# Fitting a minibinder to tRNA pseudouridine synthase D

How can a small protein grip a surface that mixes charged side chains, hydrophobic patches and exposed backbone? Each polar group it buries gives up water and needs a new partner. That is the problem posed by this site on tRNA pseudouridine synthase D from Myxococcota. All structures and binding effects here are computed, not measured.

Target sequence: MSWTPPKVRPRGRIKASPEDFVVDEIPLYDASGAGDHLYIHLRKRLRTTEEVVRDVSRALGVKPRDVGYAGLKDKVAVATQWISVPASHADPERDARARALAIDGVEILEVTRHNNKLRTGHLRANRFDLVVRDLPPGAAAEVTATLEEIGRRGAPNAFGTQRFGRDGRNADRARGWLSGSSQPPRDLRLKRLLFSAWQSAIFNAVLEARLTDGTWDVPQEGDVLKKEDSGGLFVCSDVQVDRERAKAGEVCPTGPIPGPKMTSPSGAVLELEERIAAPLMEGVDLSRAKGLGDGTRRPLRMRVEGLEVTPIGEHGDACRVRFVLPKGAYATEVVGLAVDLSIENSASSSESSGIQGDDPSDDERTEPR

Starting 74-residue binder: MLFDNMPEDILEEFKELAKDYIEKNKIEVDDDIDTDEVFEKFMKFLDESGIFDVEKNKDEYKVLFNMVIRELME

The two are predicted to dock like this:
């Protein structure tokens, strides 16, 4: 049965306190117990990873640049992560100092060793445990129902607003130079980012059309499908079989990332993609994008591992939401499918996480700020 | 954090743009660098491009910029 996330969503707030935004880093590998690097598992509250690195490096007598970490965690959060510190076998006192660290907002959970520095990007995933507050009375049931469908089907895999810049104009700027009406940026990286924004706008437009007609997670004849296990692409020719495979999480319909090597769908899917893309393709000469990207197929949905939702509060005005996301995926994009999230205060207090839908953030009661 | 709320490819392009900016403007990365001054100049450069929302994400960009400075001091 077709289903699409609702466009009208109850308002709600996240990050009312750090305890409402719990993040546990899931490491890519387990430390071996031996080697020239201390591996320190810590929990931080109201601290950036950079601040923790600075304090740890000072306390242990190492340079901050020699401290490794897999990723940065939100300041307004309770977050666990690993860091690494170089530590010669000839200095066992550093192990003891690490276990005894007394740093404001930081709890040392475990100290062990490994044979290499922990590197950026070397995490498997992040586990999120969030509380959404300030929902209208009784709205927690609606939010729960929506998130349960997301847990079964996956989330729409749209590109977020960061890709499109201030006021969403990056794709239009790219189309301007691709059509010859303006000059591209001289910097190749900026040129590549603009081209990517244009590709992403076409993908998002096709995804929106398929959300509207309810086919975003339902294979159609002529669809280019992606295998979840291998990433391999094939054209849907047995709709009945492939719809069952999609329900089982084995395959996923894809949308276009335009380019010279993009695999094309057929039939009605191709006609849809061409119709939807036409305004963004007007006047475009892809020879102007030579070397910027070959194109590909992008899945229309992203699976959300372990999604669980629990309504809380005595008036149906809050929900606890738990899930696991790979690196680079946005927790607030998942919750935002069911909740019109209030925008956290963007003050210079150096806090941010995810994209917020509304003004301003609240404390634990129903008041923002 | 930054890596939790920004696409990985945008994070990498930002870091490379910062490195290129430092090299192109012949900025010496040593213990005497005024990191805040260089950051503000770089953010003006990015703002003029129109590609990044520099006001919305300034704190995240500052963390990334400081990471780049640390890498370049090696």
């Amino acid at each position: 049965m077709s289903w699409t996330p609702p466009k009208v969503r109850p308002r709600g707030r996240i990050k009312a306190s750090p305890e409402d935004f719990v993040v546990d880093e899931i490491p890519l590998y387990d430390a071996s117990g031996a080697g020239d690097h201390l591996y320190i598992h810590l929990r931080k509250r109201l601290r950036t990873t950079e601040e923790v690195v600075r304090d740890v490096s000072r306390a242990l007598g190492v340079k901050p640049r020699d401290v490794g970490y897999a990723g940065l965690k939100d300041k307004v959060a309770v977050a666990t992560q690993w860091i690494s510190v170089p530590a010669s076998h000839a200095d066992p006192e550093r192990d003891a100092r690490a276990r005894a660290l007394a740093i404001d907002g930081v709890e040392i959970l475990e100290v062990t060793r490994h044979n290499n520095k922990l590197r950026t990007g070397h995490l498997r995933a992040n586990r999120f445990d969030l509380v959404v507050r300030d929902l209208p009375p009784g709205a927690a049931a609606e939010v729960t129902a929506t998130l349960e469908e997301i847990g079964r089907r996956g989330a729409p895999n749209a590109f977020g607003t960061q890709r499109f810049g201030r006021d969403g104009r990056n794709a239009d700027r790219a189309r301007g130079w691709l059509s010859g009406s303006s000059q591209p940026p001289r910097d190749l990286r900026l040129k590549r980012l603009l081209f990517s924004a244009w590709q992403s706008a076409i993908f998002n437009a096709v995804l929106e059309a398929r959300l509207t007609d309810g086919t975003w997670d339902v294979p159609q004849e002529g669809d280019v499908l992606k295998k979840e296990d291998s990433g391999g692409l094939f054209v849907c020719s047995d709709v009945q079989v492939d719809r069952e495979r999609a329900k089982a999480g084995e395959v996923c319909p894809t949308g276009p990332i335009p380019g010279p090597k993009m695999t094309s769908p057929s039939g009605a899917v191709l006609e849809l993609e061409e119709r939807i893309a036409a305004p963004l393709m007007e006047g475009v000469d892809l020879s102007r994008a030579k070397g910027l990207g070959d194109g590909t197929r992008r899945p229309l949905r992203m699976r959300v591992e372990g999604l669980e939702v629990t309504p809380i509060g005595e008036h149906g005005d809050a929900c606890r939401v738990r899930f696991v996301l790979p690196k680079g995926a946005y927790a607030t994009e998942v919750v935002g499918l069911a909740v019109d999230l209030s925008i956290e205060n963007s003050a210079s207090s150096s806090e941010s996480s995810g994209i917020q839908g509304d003004d301003p953030s609240d404390d634990e009661r129903t008041e923002p700020r | 954090m930054l890596f939790d709320n920004m696409p990985e490819d945008i994070l990498e392009e930002f870091k490379e743009l910062a490195k290129d900016y430092i090299e192109k403007n012949k900025i010496e990365v040593d213990d005497d660098i005024d990191t805040d001054e260089v950051f503000e100049k770089f953010m003006k450069f990015l703002d003029e491009s129109g590609i990044f929302d520099v006001e919305k994400n300034k704190d995240e960009y500052k963390v990334l910029f400081n990471m780049v400075i640390r890498e370049l001091m090696e």

Mutations always refer to the binder, and each trial builds on the best design so far.

## Helix 3 and the preceding loop

What happens to binding when the binder carries G50→E, M67→L and R70→D? It probably improves. R70 hydrogen-bonded to target Y69, whereas D70 forms a salt bridge with target R54, despite lying near target E50. Binder E50 pairs with target R173, which glycine only grazed, and L67 keeps methionine's packing against target Y69 and L72. Better charge matching may explain the gain, and all three mutations are kept.

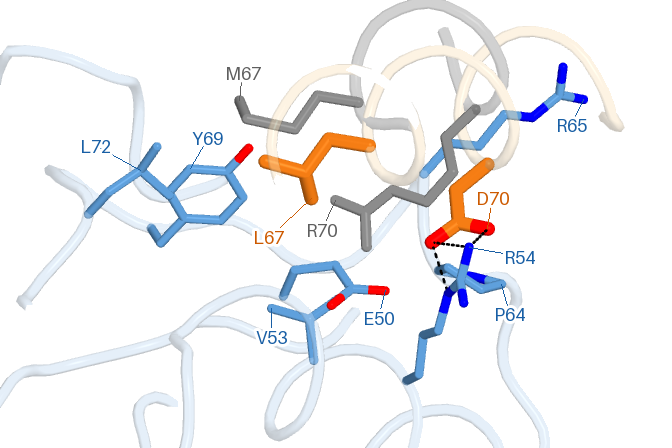
R70→D and M67→L near target E50, R54, Y69 and L72, with old side chains gray, new ones orange and target residues blue. The close-ups each come from a single predicted structure, whose polar contacts are dashed; the text follows the consensus of the predictions, so the two can differ.

## The N-terminal loop and helix 1

How would D4→E, E13→V and S49→T change the interaction? They are predicted to strengthen it. V13 gives up a salt bridge to target R189 but packs against that arginine and L193, a setting suited to a nonpolar side chain. T49 gains a backbone hydrogen bond to target R173. As the binder shifts, position 4 trades contacts around target Y330 and A331 for a backbone bond to G328. The set carries forward.

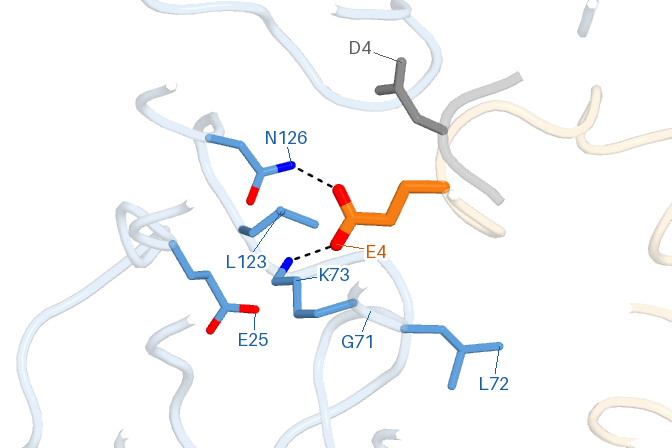
D4→E, with the old binder overlaid on the new pose, near target L72, K73 and N126.

True or false: P7→K, I10→T, D20→Q and M73→K would favor binding. False; predicted binding falls sharply. The smaller T10 loses isoleucine's packing on target R163, and neutral Q20 reduces a salt bridge with target R189 to a hydrogen bond. Neither lysine finds a firm partner.

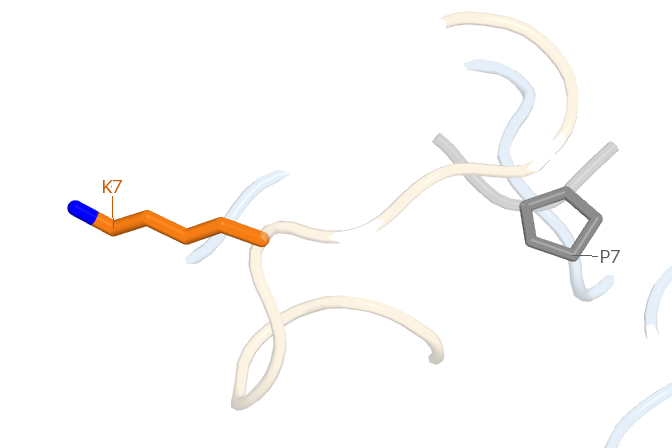
P7→K, with the old binder overlaid on the new pose and no target residue near enough to draw.

What happens with L2→P, N5→P and I10→Y? Binding probably stays level. Y10 keeps the packing on target R163 and adds hydrogen bonds to N170 and the backbone of R163 and L193. P5 still rests on target Y330 but loses its backbone bond there, while P2 moves from target F21 and D74 to T332. Gains and losses may cancel, and nothing is kept.

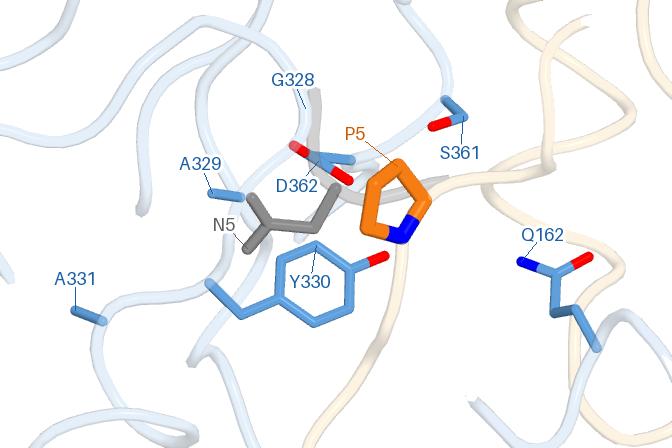
N5→P beside target G328 and Y330.

How would N5→G, E8→K, L11→Y and D20→K change the interaction? They would likely weaken it. K8 loses a salt bridge to target K327. K20 pairs with target D187 but brings positive charge close to R189, aspartate's former partner. G5 trades contact with target Y330 for a backbone bond to G328, and position 11 remains unengaged.

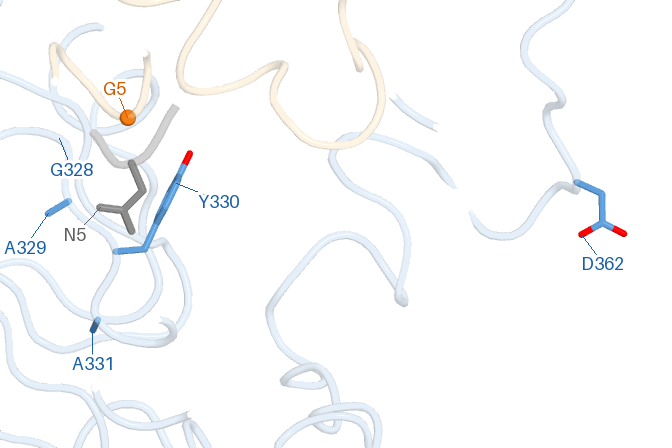
N5→G beside target G328, A329 and Y330.

True or false: M1→F, E4→D, N5→I and E55→S would favor binding. False; predicted binding is about the same. D4 takes up packing on target Y330 and I5 on G328, roughly swapping partners, while their backbone bonds disappear. Positions 1 and 55 have little contact to lose.

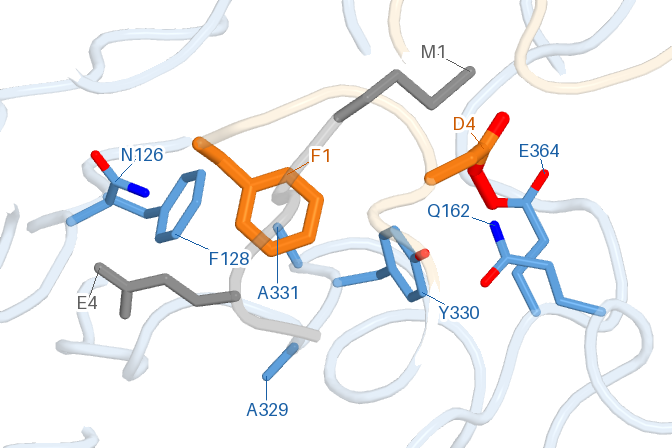
E4→D and M1→F, with the old binder overlaid on the new pose, near target F128, Q162 and Y330.

## Around the target's leucine patch

What happens with F3→L, I10→Y and I51→V? Binding probably holds steady. Y10 again hydrogen-bonds to target N170 and the R163 backbone. V51 adds target L193 to isoleucine's contacts with L190 and L194, and L3 preserves packing on target L72. Binder F52 loses target L190, perhaps offsetting the additions, and the set is dropped.

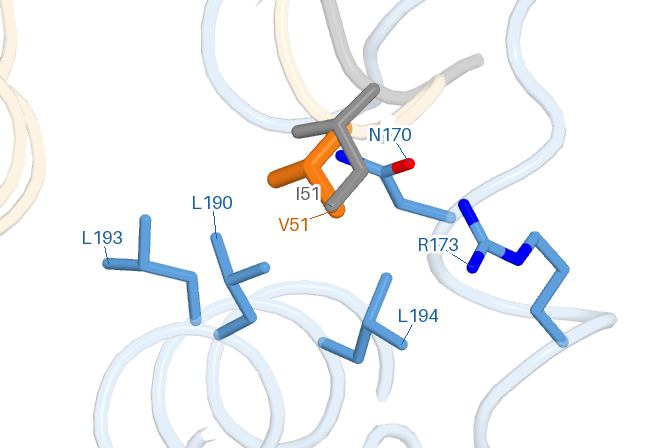
I51→V among target N170, L190, L193 and L194.

How would N5→G, E8→A and D20→Y change the interaction? The prediction is weaker binding. A8 and Y20 cannot maintain the salt bridges to target K327 and R189, and G5 again leaves target Y330. The same three positions changed in an earlier setback, so their effects remain entangled.

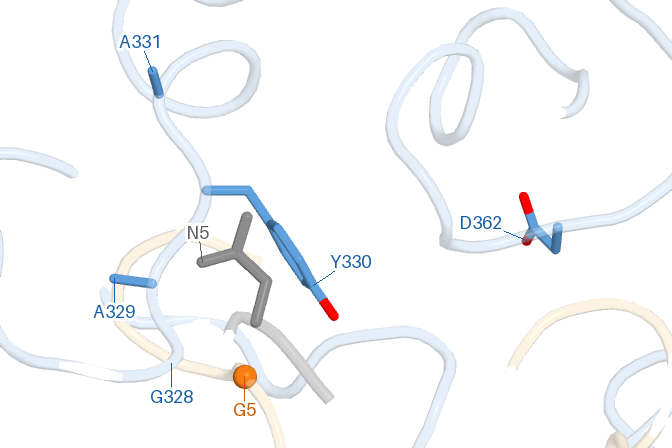
N5→G near target G328, Y330 and A331.

True or false: N5→P, M6→L, I10→Y and I51→V would favor binding. True, according to the prediction. L6 packs on target Q162, which methionine only brushed, and P5 stays on Y330. Y10 supplies its hydrogen bonds, V51 spans the three target leucines, and binder E4 now bonds to target T161. Only M6→L is newly tried, but this combination is also new, so leucine cannot take sole credit. This becomes the best design so far.

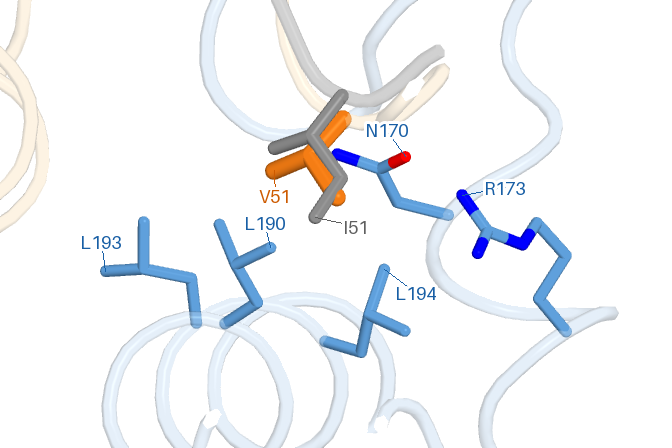
I51→V facing target L190, L193 and L194, with N170 and R173 nearby.

What happens with F3→L, L11→Q and D31→E? Binding probably changes little. Position 3 only skims target T332 and I343 with either side chain, and positions 11 and 31 make no lasting contact. Such peripheral changes plausibly matter little, and they are not retained.

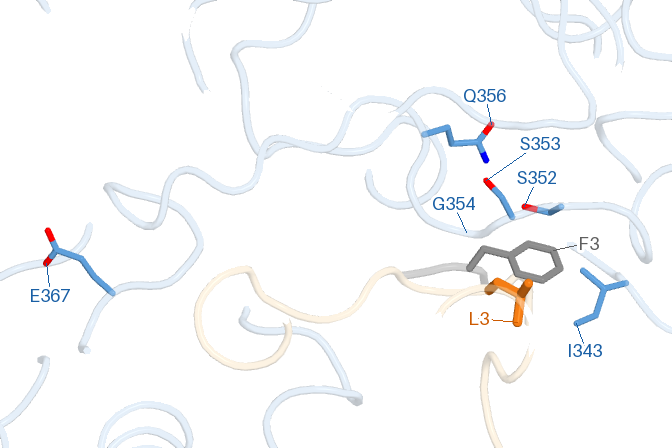
F3→L near target I343, G354 and Q356.

How would L6→F, L11→I and V51→I change the interaction? They are expected to weaken it. F6 still packs on target Q162, I51 keeps valine's partners, and I11 stays out of contact, so direct contacts explain little. Extra bulk may displace the binder, since Y10 loses its bond to the target's L193 backbone and L2 leaves target L341.

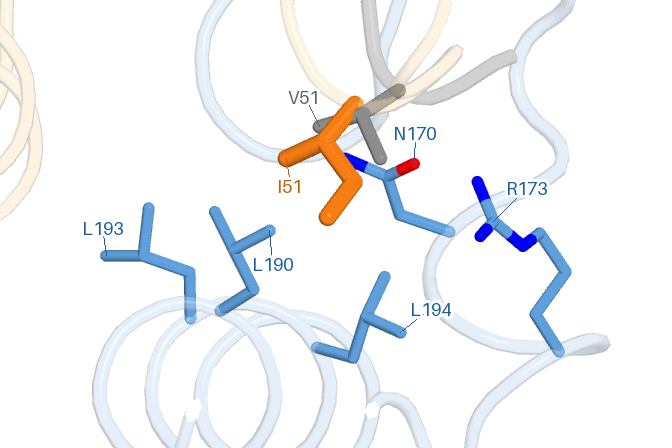
V51→I against target L190, L193 and L194.

## The chain ends and polar contacts

True or false: L2→P, F52→Y and E74→D would favor binding. False; modelled binding is essentially unchanged. P2 preserves packing on target T332 and L341, as Y52 does on L193. D74 gains a salt bridge to target R65, though a charge pair at a chain end may be worth little in water. The set is left behind.

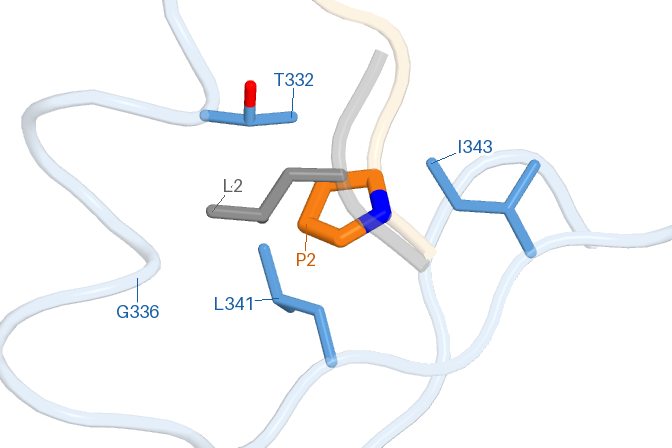
L2→P beside target T332, L341 and I343.

What happens with E4→I, E16→K, V51→I and D70→N? Binding probably deteriorates severely. I4 abandons glutamate's hydrogen bonds to target T161 and Q162 for a backbone bond to Y330. K16 and N70 forfeit salt bridges to target R189 and R54, although N70 hydrogen-bonds to Y69. I51 keeps valine's contacts, making the lost acids the likelier cause.

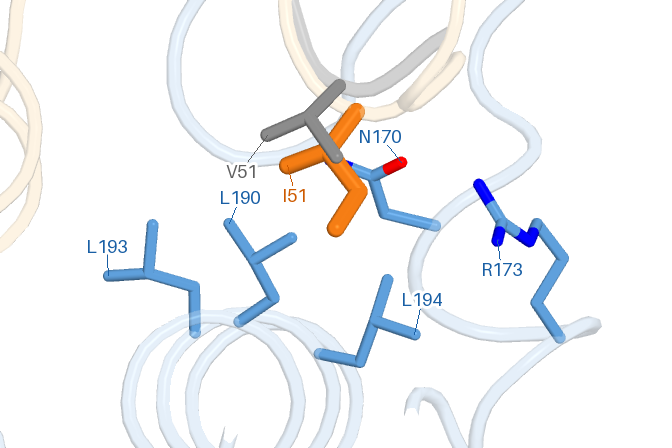
V51→I near target N170, L190, L193 and L194.

How would E4→V, P5→F, L6→I and D70→E change the interaction? They would likely weaken it. V4 loses the network around target T161 and Q162, and I6 retreats from Q162, though F5 adds target G328 to its Y330 contact. E70 keeps its charge yet loses target R54, suggesting that geometry matters too.

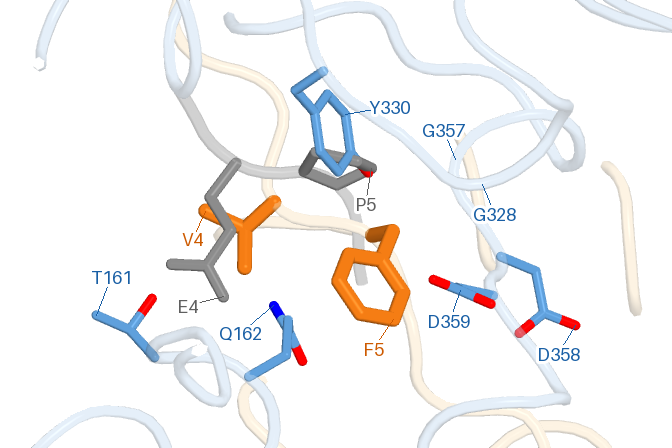
P5→F and E4→V near target T161, Q162, G328 and Y330.

True or false: Y10→W, D20→T and N66→S would favor binding. False; predicted binding is far weaker. W10 still packs on target R163 and L193 but, lacking tyrosine's hydroxyl, loses the hydrogen bonds to their backbone and to N170. T20 replaces the salt bridge to target R189 with a hydrogen bond, and S66 gives up only glancing contacts. Both polar losses may contribute.

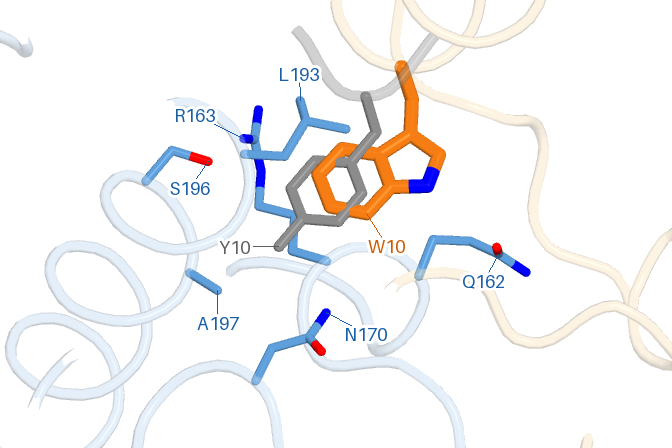
Y10→W among target R163, N170 and L193.

## The whole interface

The best design overall combines the mutations of trials 1, 2 and 9. It is predicted to bind far better than the starting design, with a confidently modelled interface.

Final binder: MLFEPLPEDYLEVFKELAKDYIEKNKIEVDDDIDTDEVFEKFMKFLDETEVFDVEKNKDEYKVLFNLVIDELME

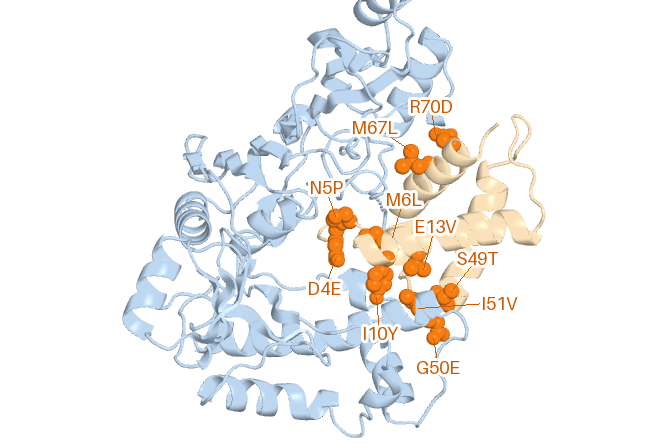
The final complex, with the target pale blue, the binder pale orange and side chains that differ from the start as orange spheres.

The predictions favor acids facing the target's arginines: binder D9 at R163, E16 and D20 at R189, D47 and E50 at R166, and D70 at R54. They favor compact nonpolar residues at binder positions 13 and 51 against the target's leucine patch, with Y10 providing both packing and hydrogen bonds. In the N-terminal loop, they favor E4 bonding to target T161 and Q162, P5 on Y330 and L6 on Q162.

They argue against removing the acid at binder position 20, placing nonpolar residues at 4, or using glycine at 5, tryptophan at 10 or glutamate at 70. Since every trial combines mutations, each of these preferences is an inference.